Mutating a minibinder against Vibrio Crl

A proline, flanked by a glycine and a tyrosine in a loop, was the most distinctive residue of the site studied here on the sigma factor-binding protein Crl from Vibrio.

Target sequence: MPELSKEPTHHRLNAAFRLLGPYLREEQYQSGTYLFDCLAVCVNDKKSPEVREFWGWWMSLSHSNEQLFEAKYAIGRYDRAGNWVLEEPQPQALEEVHRTQKAFHAKLETLLKDQFGCELATCDPLLVDK

Starting minibinder, 90 residues: QKYISKDKAFRLMQEVVINKKFSKYSDMLDKLSEVLYNVDSNKEQVIKIIEIFKDAIIKIAKTNDPDKKELIEILSFLVIFLIQQLKKMQ

Modelled complex:
């Protein structure tokens, strides 16, 4: 049987988060806060892959206490320079952003609960209204 | 011959995995993402991953999917990234 830790370590969390897919930005980890992002839909798929921009989301994940994580999401555009810019996508693109965000949030919630016995909270009304 | 950073390669892979237009290839793309994300500095492993990507490109090329050109282009850039990693190990 796997033994659940009462206090998950950074190394165990990081390893588990890697398994969710290529969403974790490990180089931006800082003092108990993890950064994830998702390039949900291409702004212009007629551009070559190396200069494309994407509508998507980013999220910071941190402990609120030993058994609770808090996710804070933002939506915008990942520009050519590799920076996230707050900007509301067109309705069709926004639909895809929301779809990927909901799917990732559900996976993260399940992982935190099943592997670490931790709950996941967010203030985002789209994700709270399960 | 363009240089492709590790971050750019992972972001390109993320985009194809998530893109609904490529959902018919989801099992294949999930496996490609898994092997790419977990690549280490092992020369033999990198060679095997390159062959896995090339085999996937060949399989996609045989389809009549109108979106295959875009997917093959992106996967080809990922092969270039892997070849660049292999050269650094020599």
């Amino acid at each position: 049987m796997p033994e659940l830790s009462k206090e998950p370590t950074h190394h165990r969390l990081n390893a588990a988060f890697r398994l969710l897919g290529p969403y974790l930005r490990e180089e931006q980890y800082q003092s108990g806060t993890y950064l994830f992002d998702c390039l949900a839909v291409c702004v212009n798929d007629k551009k070559s892959p190396e200069v494309r921009e994407f509508w998507g989301w980013w999220m910071s994940l941190s402990h609120s206490n030993e058994q609770l994580f808090e996710a804070k999401y933002a939506i915008g555009r990942y520009d050519r320079a590799g920076n996230w810019v707050l900007e509301e996508p067109q309705p069709q693109a926004l639909e895809e952003v929301h779809r990927t965000q909901k799917a990732f949030h559900a996976k993260l919630e399940t992982l935190l609960k099943d592997q670490f016995g931790c709950e996941l909270a967010t203030c985002d009304p789209l994700l709270v209204d399960k | 011959q363009k240089y492709i950073s590790k971050d750019k390669a992972f972001r390109l892979m993320q985009e194809v995995v998530i893109n609904k237009k490529f959902s018919k290839y989801s099992d294949m793309l999930d496996k490609l993402s898994e092997v790419l994300y977990n690549v280490d500095s092992n020369k033999e492993q990198v060679i095997k991953i390159i062959e896995i990507f090339k085999d996937a490109i060949i399989k996609i090329a045989k389809t009549n999917d109108p979106d295959k050109k875009e997917l093959i282009e992106i996967l080809s850039f990922l092969v270039i990234f892997l070849i660049q990693q292999l050269k650094k190990m020599q």

All structures and outcomes were computed, so each change in binding was a prediction and never a measurement. Each trial mutated the best design so far, called the parent, and was compared with it.

The first trial made S33K in helix 2 of the binder. The starting design could not be placed reliably on Crl, so Ser33 had no assignable partners. The mutant was inferior by the score and was discarded. Its placement was also uncertain, leaving no contacts to explain the result.

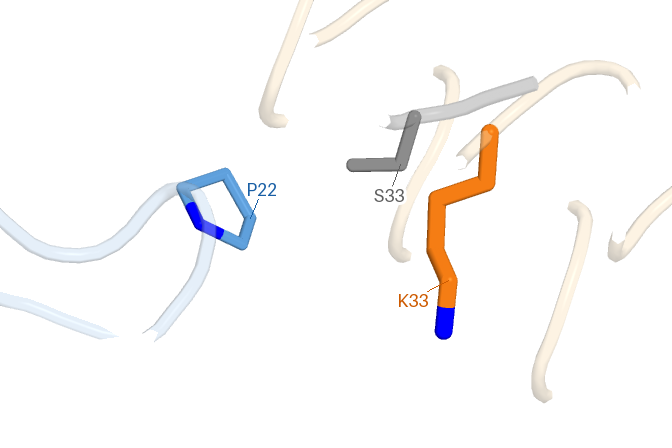
S33K near target Pro22, with the old side chain gray, the new one orange and target residues blue. Dashes in these pictures mark polar contacts in a single prediction; the text goes by what most predictions agree on, which may be fewer bonds.

The second trial made E15M in helix 1, where binder Glu15 likewise had no dependable contacts. The mutation was predicted to be highly advantageous, and this design became the parent. The complex was now well defined, with Met15 against target Pro49 and Phe54. That nonpolar patch probably disfavored a carboxylate, which is costly to strip of water.

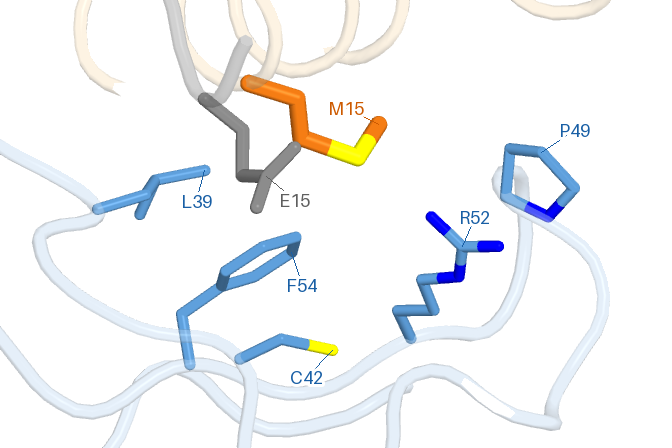
E15M with target Leu39, Cys42, Pro49, Arg52 and Phe54.

Next came Y37L in helix 2. Binder Tyr37 lay against target Arg18, Pro22, Leu24 and Glu26, and hydrogen-bonded to the backbone of Gly21 and Leu24. The mutation was predicted to be severely damaging, and tyrosine stayed. With leucine, the binder no longer had a reliable position. Leucine has neither a broad ring nor a side-chain hydrogen-bond donor, so it presumably could not hold the target loop.

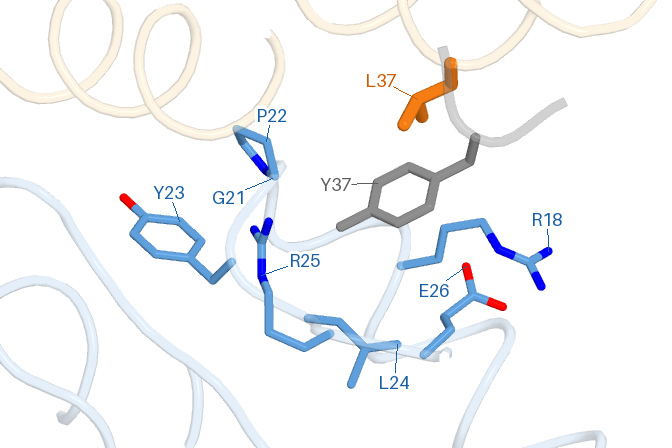
Y37L with target Arg18 and the stretch from Gly21 to Glu26.

The fourth trial combined M13L+Q14S in helix 1. Both old residues touched target Pro22, and Gln14 also hydrogen-bonded to the target's Asp37 side chain and to the backbone of Pro22, Asp37 and Leu39. The pair was far superior by the score and was carried forward. Leu13 still met Pro22, while Ser14 kept the Leu39 bond and nestled against target Tyr23 and Cys38. Binder Phe10 gained contact with Pro22 and binder Arg11 with Asp37, though binder Lys2 lost a salt bridge to target Glu50. A shorter side chain may have let the helix seat better despite fewer hydrogen bonds, but neither mutation was tested alone.

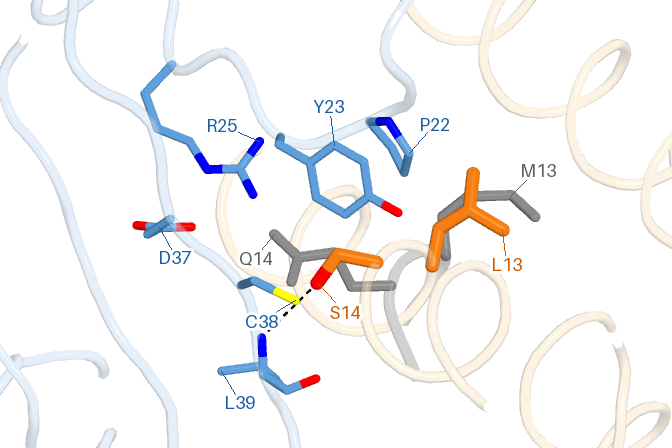
M13L+Q14S with target Pro22, Tyr23, Asp37, Cys38 and Leu39.

Farther along helix 1, I18S replaced an isoleucine that touched target Tyr23, Cys38 and Thr100 and hydrogen-bonded through its backbone to Arg99. This was predicted to be advantageous and joined the parent. Ser18 retained only the Arg99 bond and the Thr100 contact. Elsewhere, the Lys2 salt bridge returned, and binder Asp7 met target Arg25 and hydrogen-bonded to Gln28. Removing bulk possibly allowed an adjustment that helped the other end of the helix.

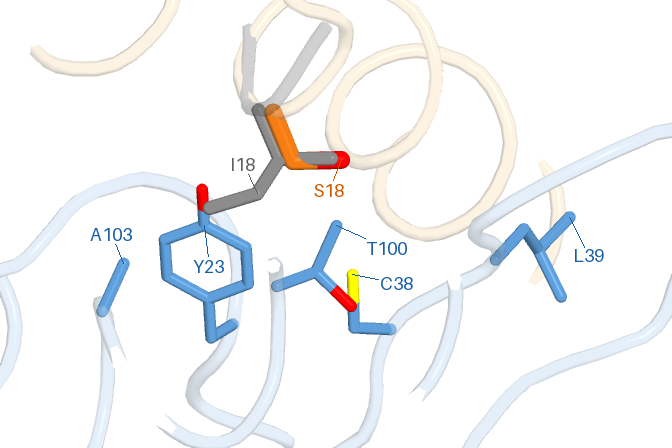
I18S with target Tyr23, Cys38, Leu39 and Thr100.

V17A shortened the neighboring binder valine, which rested on target Pro22. It was predicted to be tolerated, without benefit, so the parent stood. Ala17 still reached the proline, suggesting that valine's extra carbons added little. A new salt bridge between binder Lys6 and target Glu26 brought no net gain.

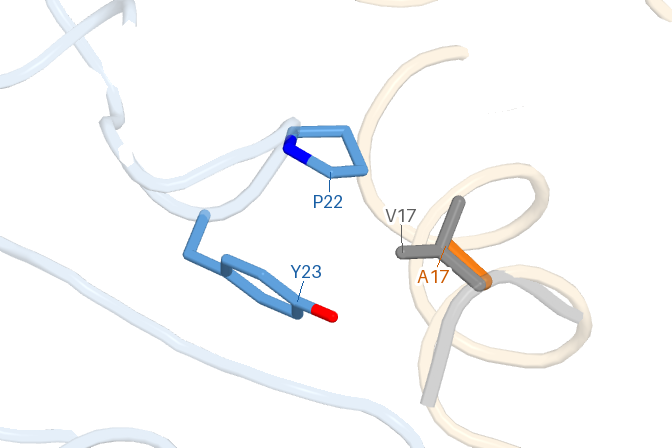
V17A with target Pro22 and Tyr23.

F10I+Y37F changed two binder aromatics: Phe10 in helix 1, which touched target Pro22, and Tyr37, with its bonds to the loop backbone. The pair was inferior by the score and was dropped. Ile10 only grazed target Pro22 and Arg25, while Phe37 kept Arg18 and Pro22 but made no hydrogen bonds. Binder Asp7 also lost its hold on Arg25 and Gln28, and new bonds to the target backbone at Leu39, Ala40 and Arg52 did not compensate. The missing hydroxyl, poorer packing at position 10, or both could have been responsible.

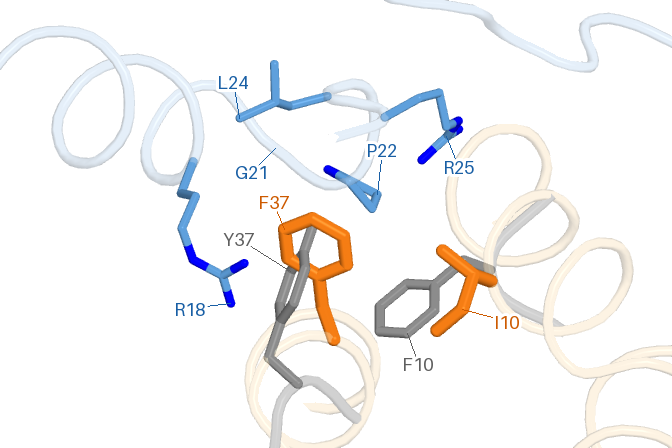
F10I+Y37F with target Arg18, Gly21, Pro22, Leu24 and Arg25, the old binder superimposed on the new pose.

M15Q altered the binder methionine that by now lay against target Leu39 and Phe54. The mutant was level with the parent by the score and was not kept. Gln15 touched the same residues, and binder Ser18 gained a hydrogen bond to the Leu39 backbone. Since glutamine resembles an uncharged glutamate, the original trouble here may have been charge more than polarity.

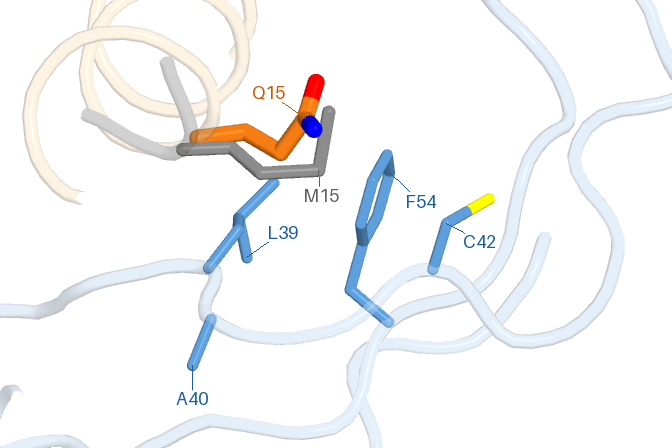
M15Q with target Leu39, Ala40, Cys42 and Phe54.

K20Q+E73N removed two binder charges. Lys20, in a loop, touched the similarly charged target Arg99, while Glu73, in helix 4, touched target Pro49 and formed a salt bridge with Arg52. The pair was predicted to be tolerated, leaving the parent unchanged. Gln20 stayed against Arg99, but Asn73 had no lasting partner. Relief of a repulsion may have offset loss of an attraction, or neither mattered much.

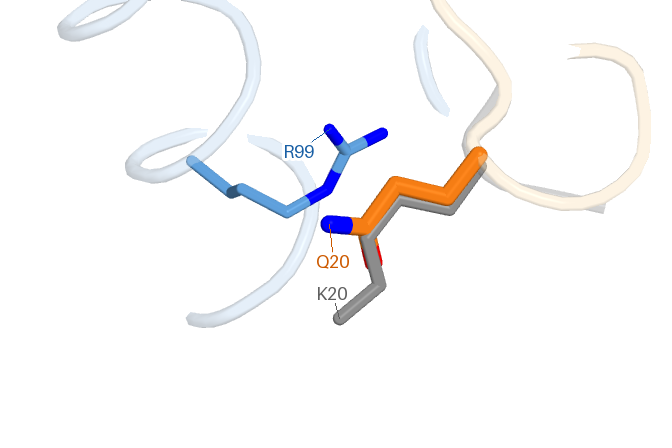
K20Q with target Arg99.

The tenth trial made R11Y+S14M in helix 1. Binder Arg11 formed a salt bridge with target Asp37 and lay against Leu39, Tyr78 and, despite their shared charge, Arg25. Binder Ser14 touched Tyr23 and bonded to the Leu39 backbone. The pair was far inferior by the score and was rejected. No trustworthy complex emerged. Losing the salt bridge and crowding position 14 were both plausible causes, which this trial could not separate.

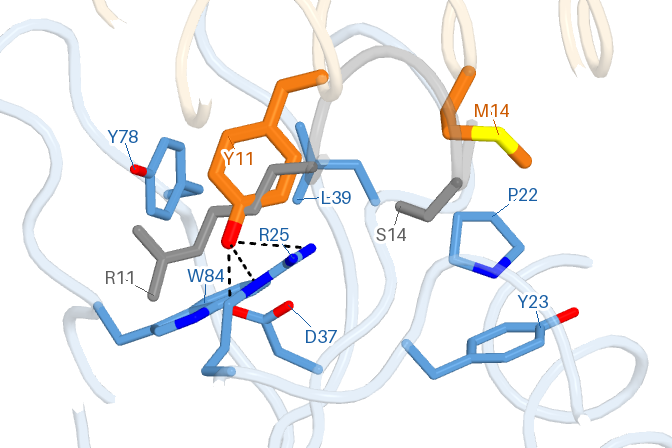
R11Y+S14M with target Tyr23, Arg25, Asp37, Leu39 and Tyr78.

R11W+S18I replaced the same arginine and restored isoleucine where binder Ser18 met target Arg99 and Thr100. It was predicted to be severely damaging and was set aside. Again the binder could not be placed with confidence. The fourth trial's design had a defined complex and differed from this one only at position 11, which implicated R11W. A rigid, neutral ring probably could not replace arginine beside Asp37.

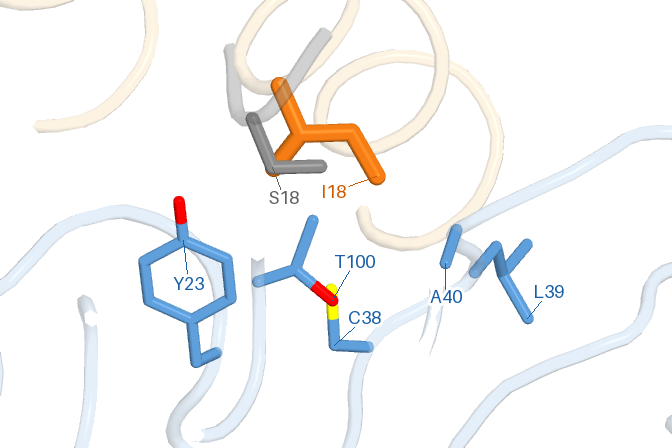
S18I with target Tyr23, Cys38, Leu39, Ala40 and Thr100.

M15I put a branched side chain where binder Met15 touched target Leu39 and Phe54. It was predicted to be tolerated, and methionine remained. Ile15 kept both partners and added target Ala40 and Val41. Touching more residues brought no advantage, perhaps because the patch was already adequately covered.

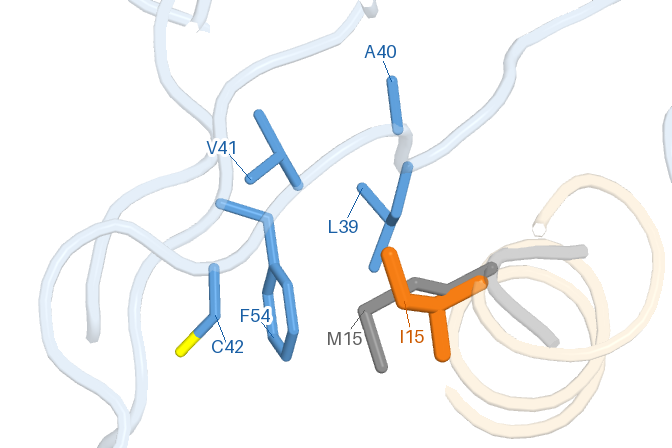
M15I with target Leu39, Ala40, Val41, Cys42 and Phe54.

F10L exchanged the binder ring resting on target Pro22 for leucine. The score was about unchanged, so phenylalanine stayed. Leu10 preserved the proline contact, suggesting that aromaticity was unnecessary here. Polar contacts shuffled: binder Ser5 and Lys6 engaged target Glu27 and Glu26, respectively, while the links to target Glu50 and Gln28 disappeared.

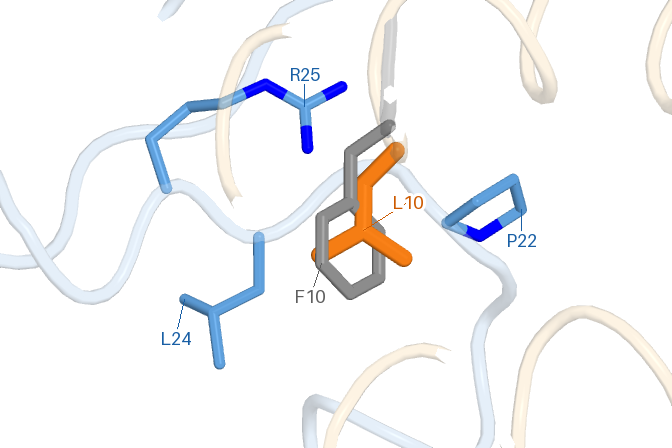
F10L with target Pro22, Leu24 and Arg25.

Near the binder's amino terminus, K2H replaced the loop lysine paired with target Glu50. It was predicted to be tolerated but was not adopted. His2 found no consistent partner, and binder Ser33 lost contact with target Gly21. The salt bridge, which had come and gone in other trials, seemed to contribute little.

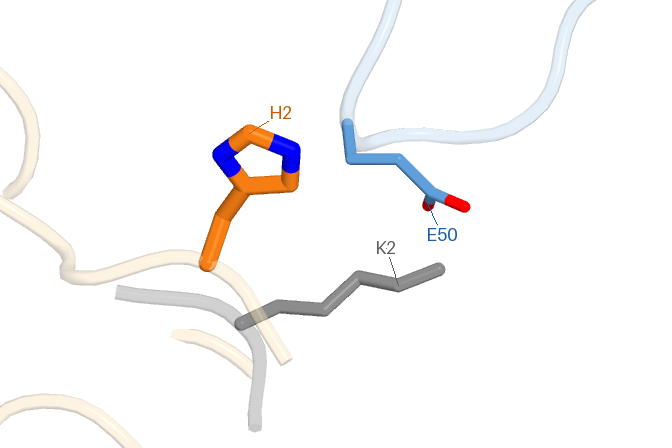
K2H with target Glu50.

Y37W enlarged the helix 2 ring that lay across the Pro22 loop and bonded to target Gly21 and Leu24. The mutant was comparable by the score, and the parent was retained. Trp37 touched target Arg18, Leu24 and Glu26 and hydrogen-bonded to the backbone of Arg18 and Gly21. Like tyrosine, and unlike leucine or phenylalanine, tryptophan combines a ring with a donor, which likely let it substitute.

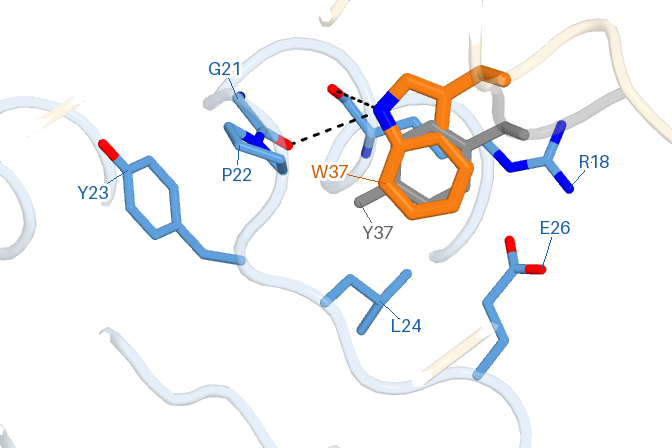
Y37W with target Arg18, Gly21, Pro22, Leu24 and Glu26.

N38M changed the adjacent binder asparagine, which only brushed target Arg18. It was predicted to be tolerated and was not carried forward. Met38 made equally scant contact, and the Lys2 salt bridge lapsed again. This position probably lay too far toward the rim for a longer side chain to help.

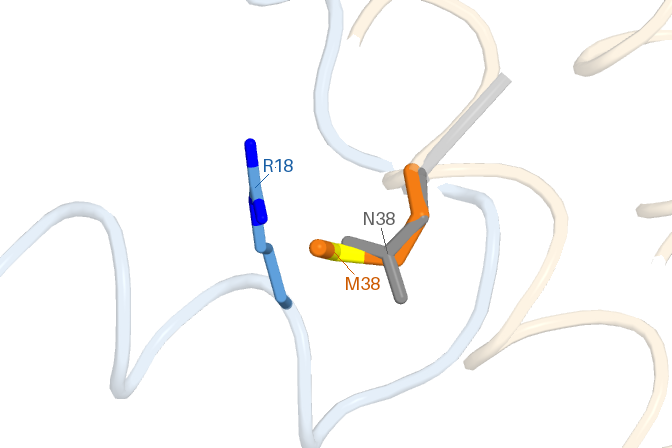
N38M with target Arg18.

The best design overall carried M13L+Q14S+E15M+I18S. It was far superior to the start by the score and had a confidently predicted interface.

Final sequence: QKYISKDKAFRLLSMVVSNKKFSKYSDMLDKLSEVLYNVDSNKEQVIKIIEIFKDAIIKIAKTNDPDKKELIEILSFLVIFLIQQLKKMQ

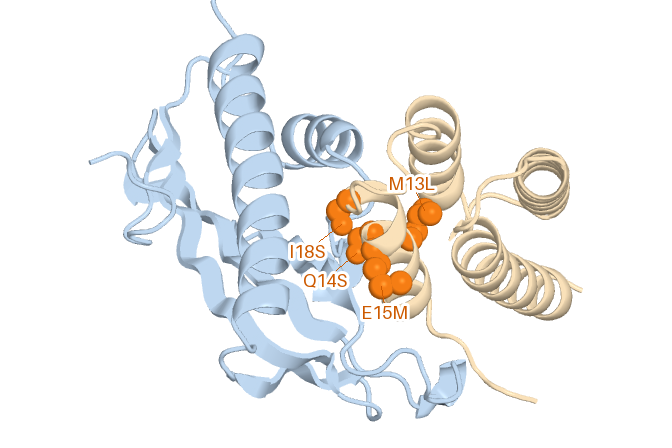
The final complex, with the target pale blue, the binder pale orange and side chains that differ from the start as orange spheres.

The predictions favored a binder that laid helix 1 along target Pro22, Asp37, Leu39 and Phe54, with helix 2 also holding the proline loop. Binder position 11 suited arginine, paired with target Asp37. Position 37 suited an aromatic hydrogen-bond donor, either tyrosine or tryptophan. Position 15 accepted uncharged methionine, isoleucine or glutamine against target Leu39 and Phe54. Nonpolar side chains at binder positions 10, 13 and 17 surrounded the proline. Serine was favored at 18 and, alongside Leu13, at 14, whereas the mutations at 2, 20, 38 and 73 made little difference.

The predictions argued against glutamate at binder position 15, tryptophan at 11, isoleucine at 18, leucine at 37 and, in the starting design, lysine at 33. Tyrosine at 11 with methionine at 14, and isoleucine at 10 with phenylalanine at 37, were disfavored as pairs.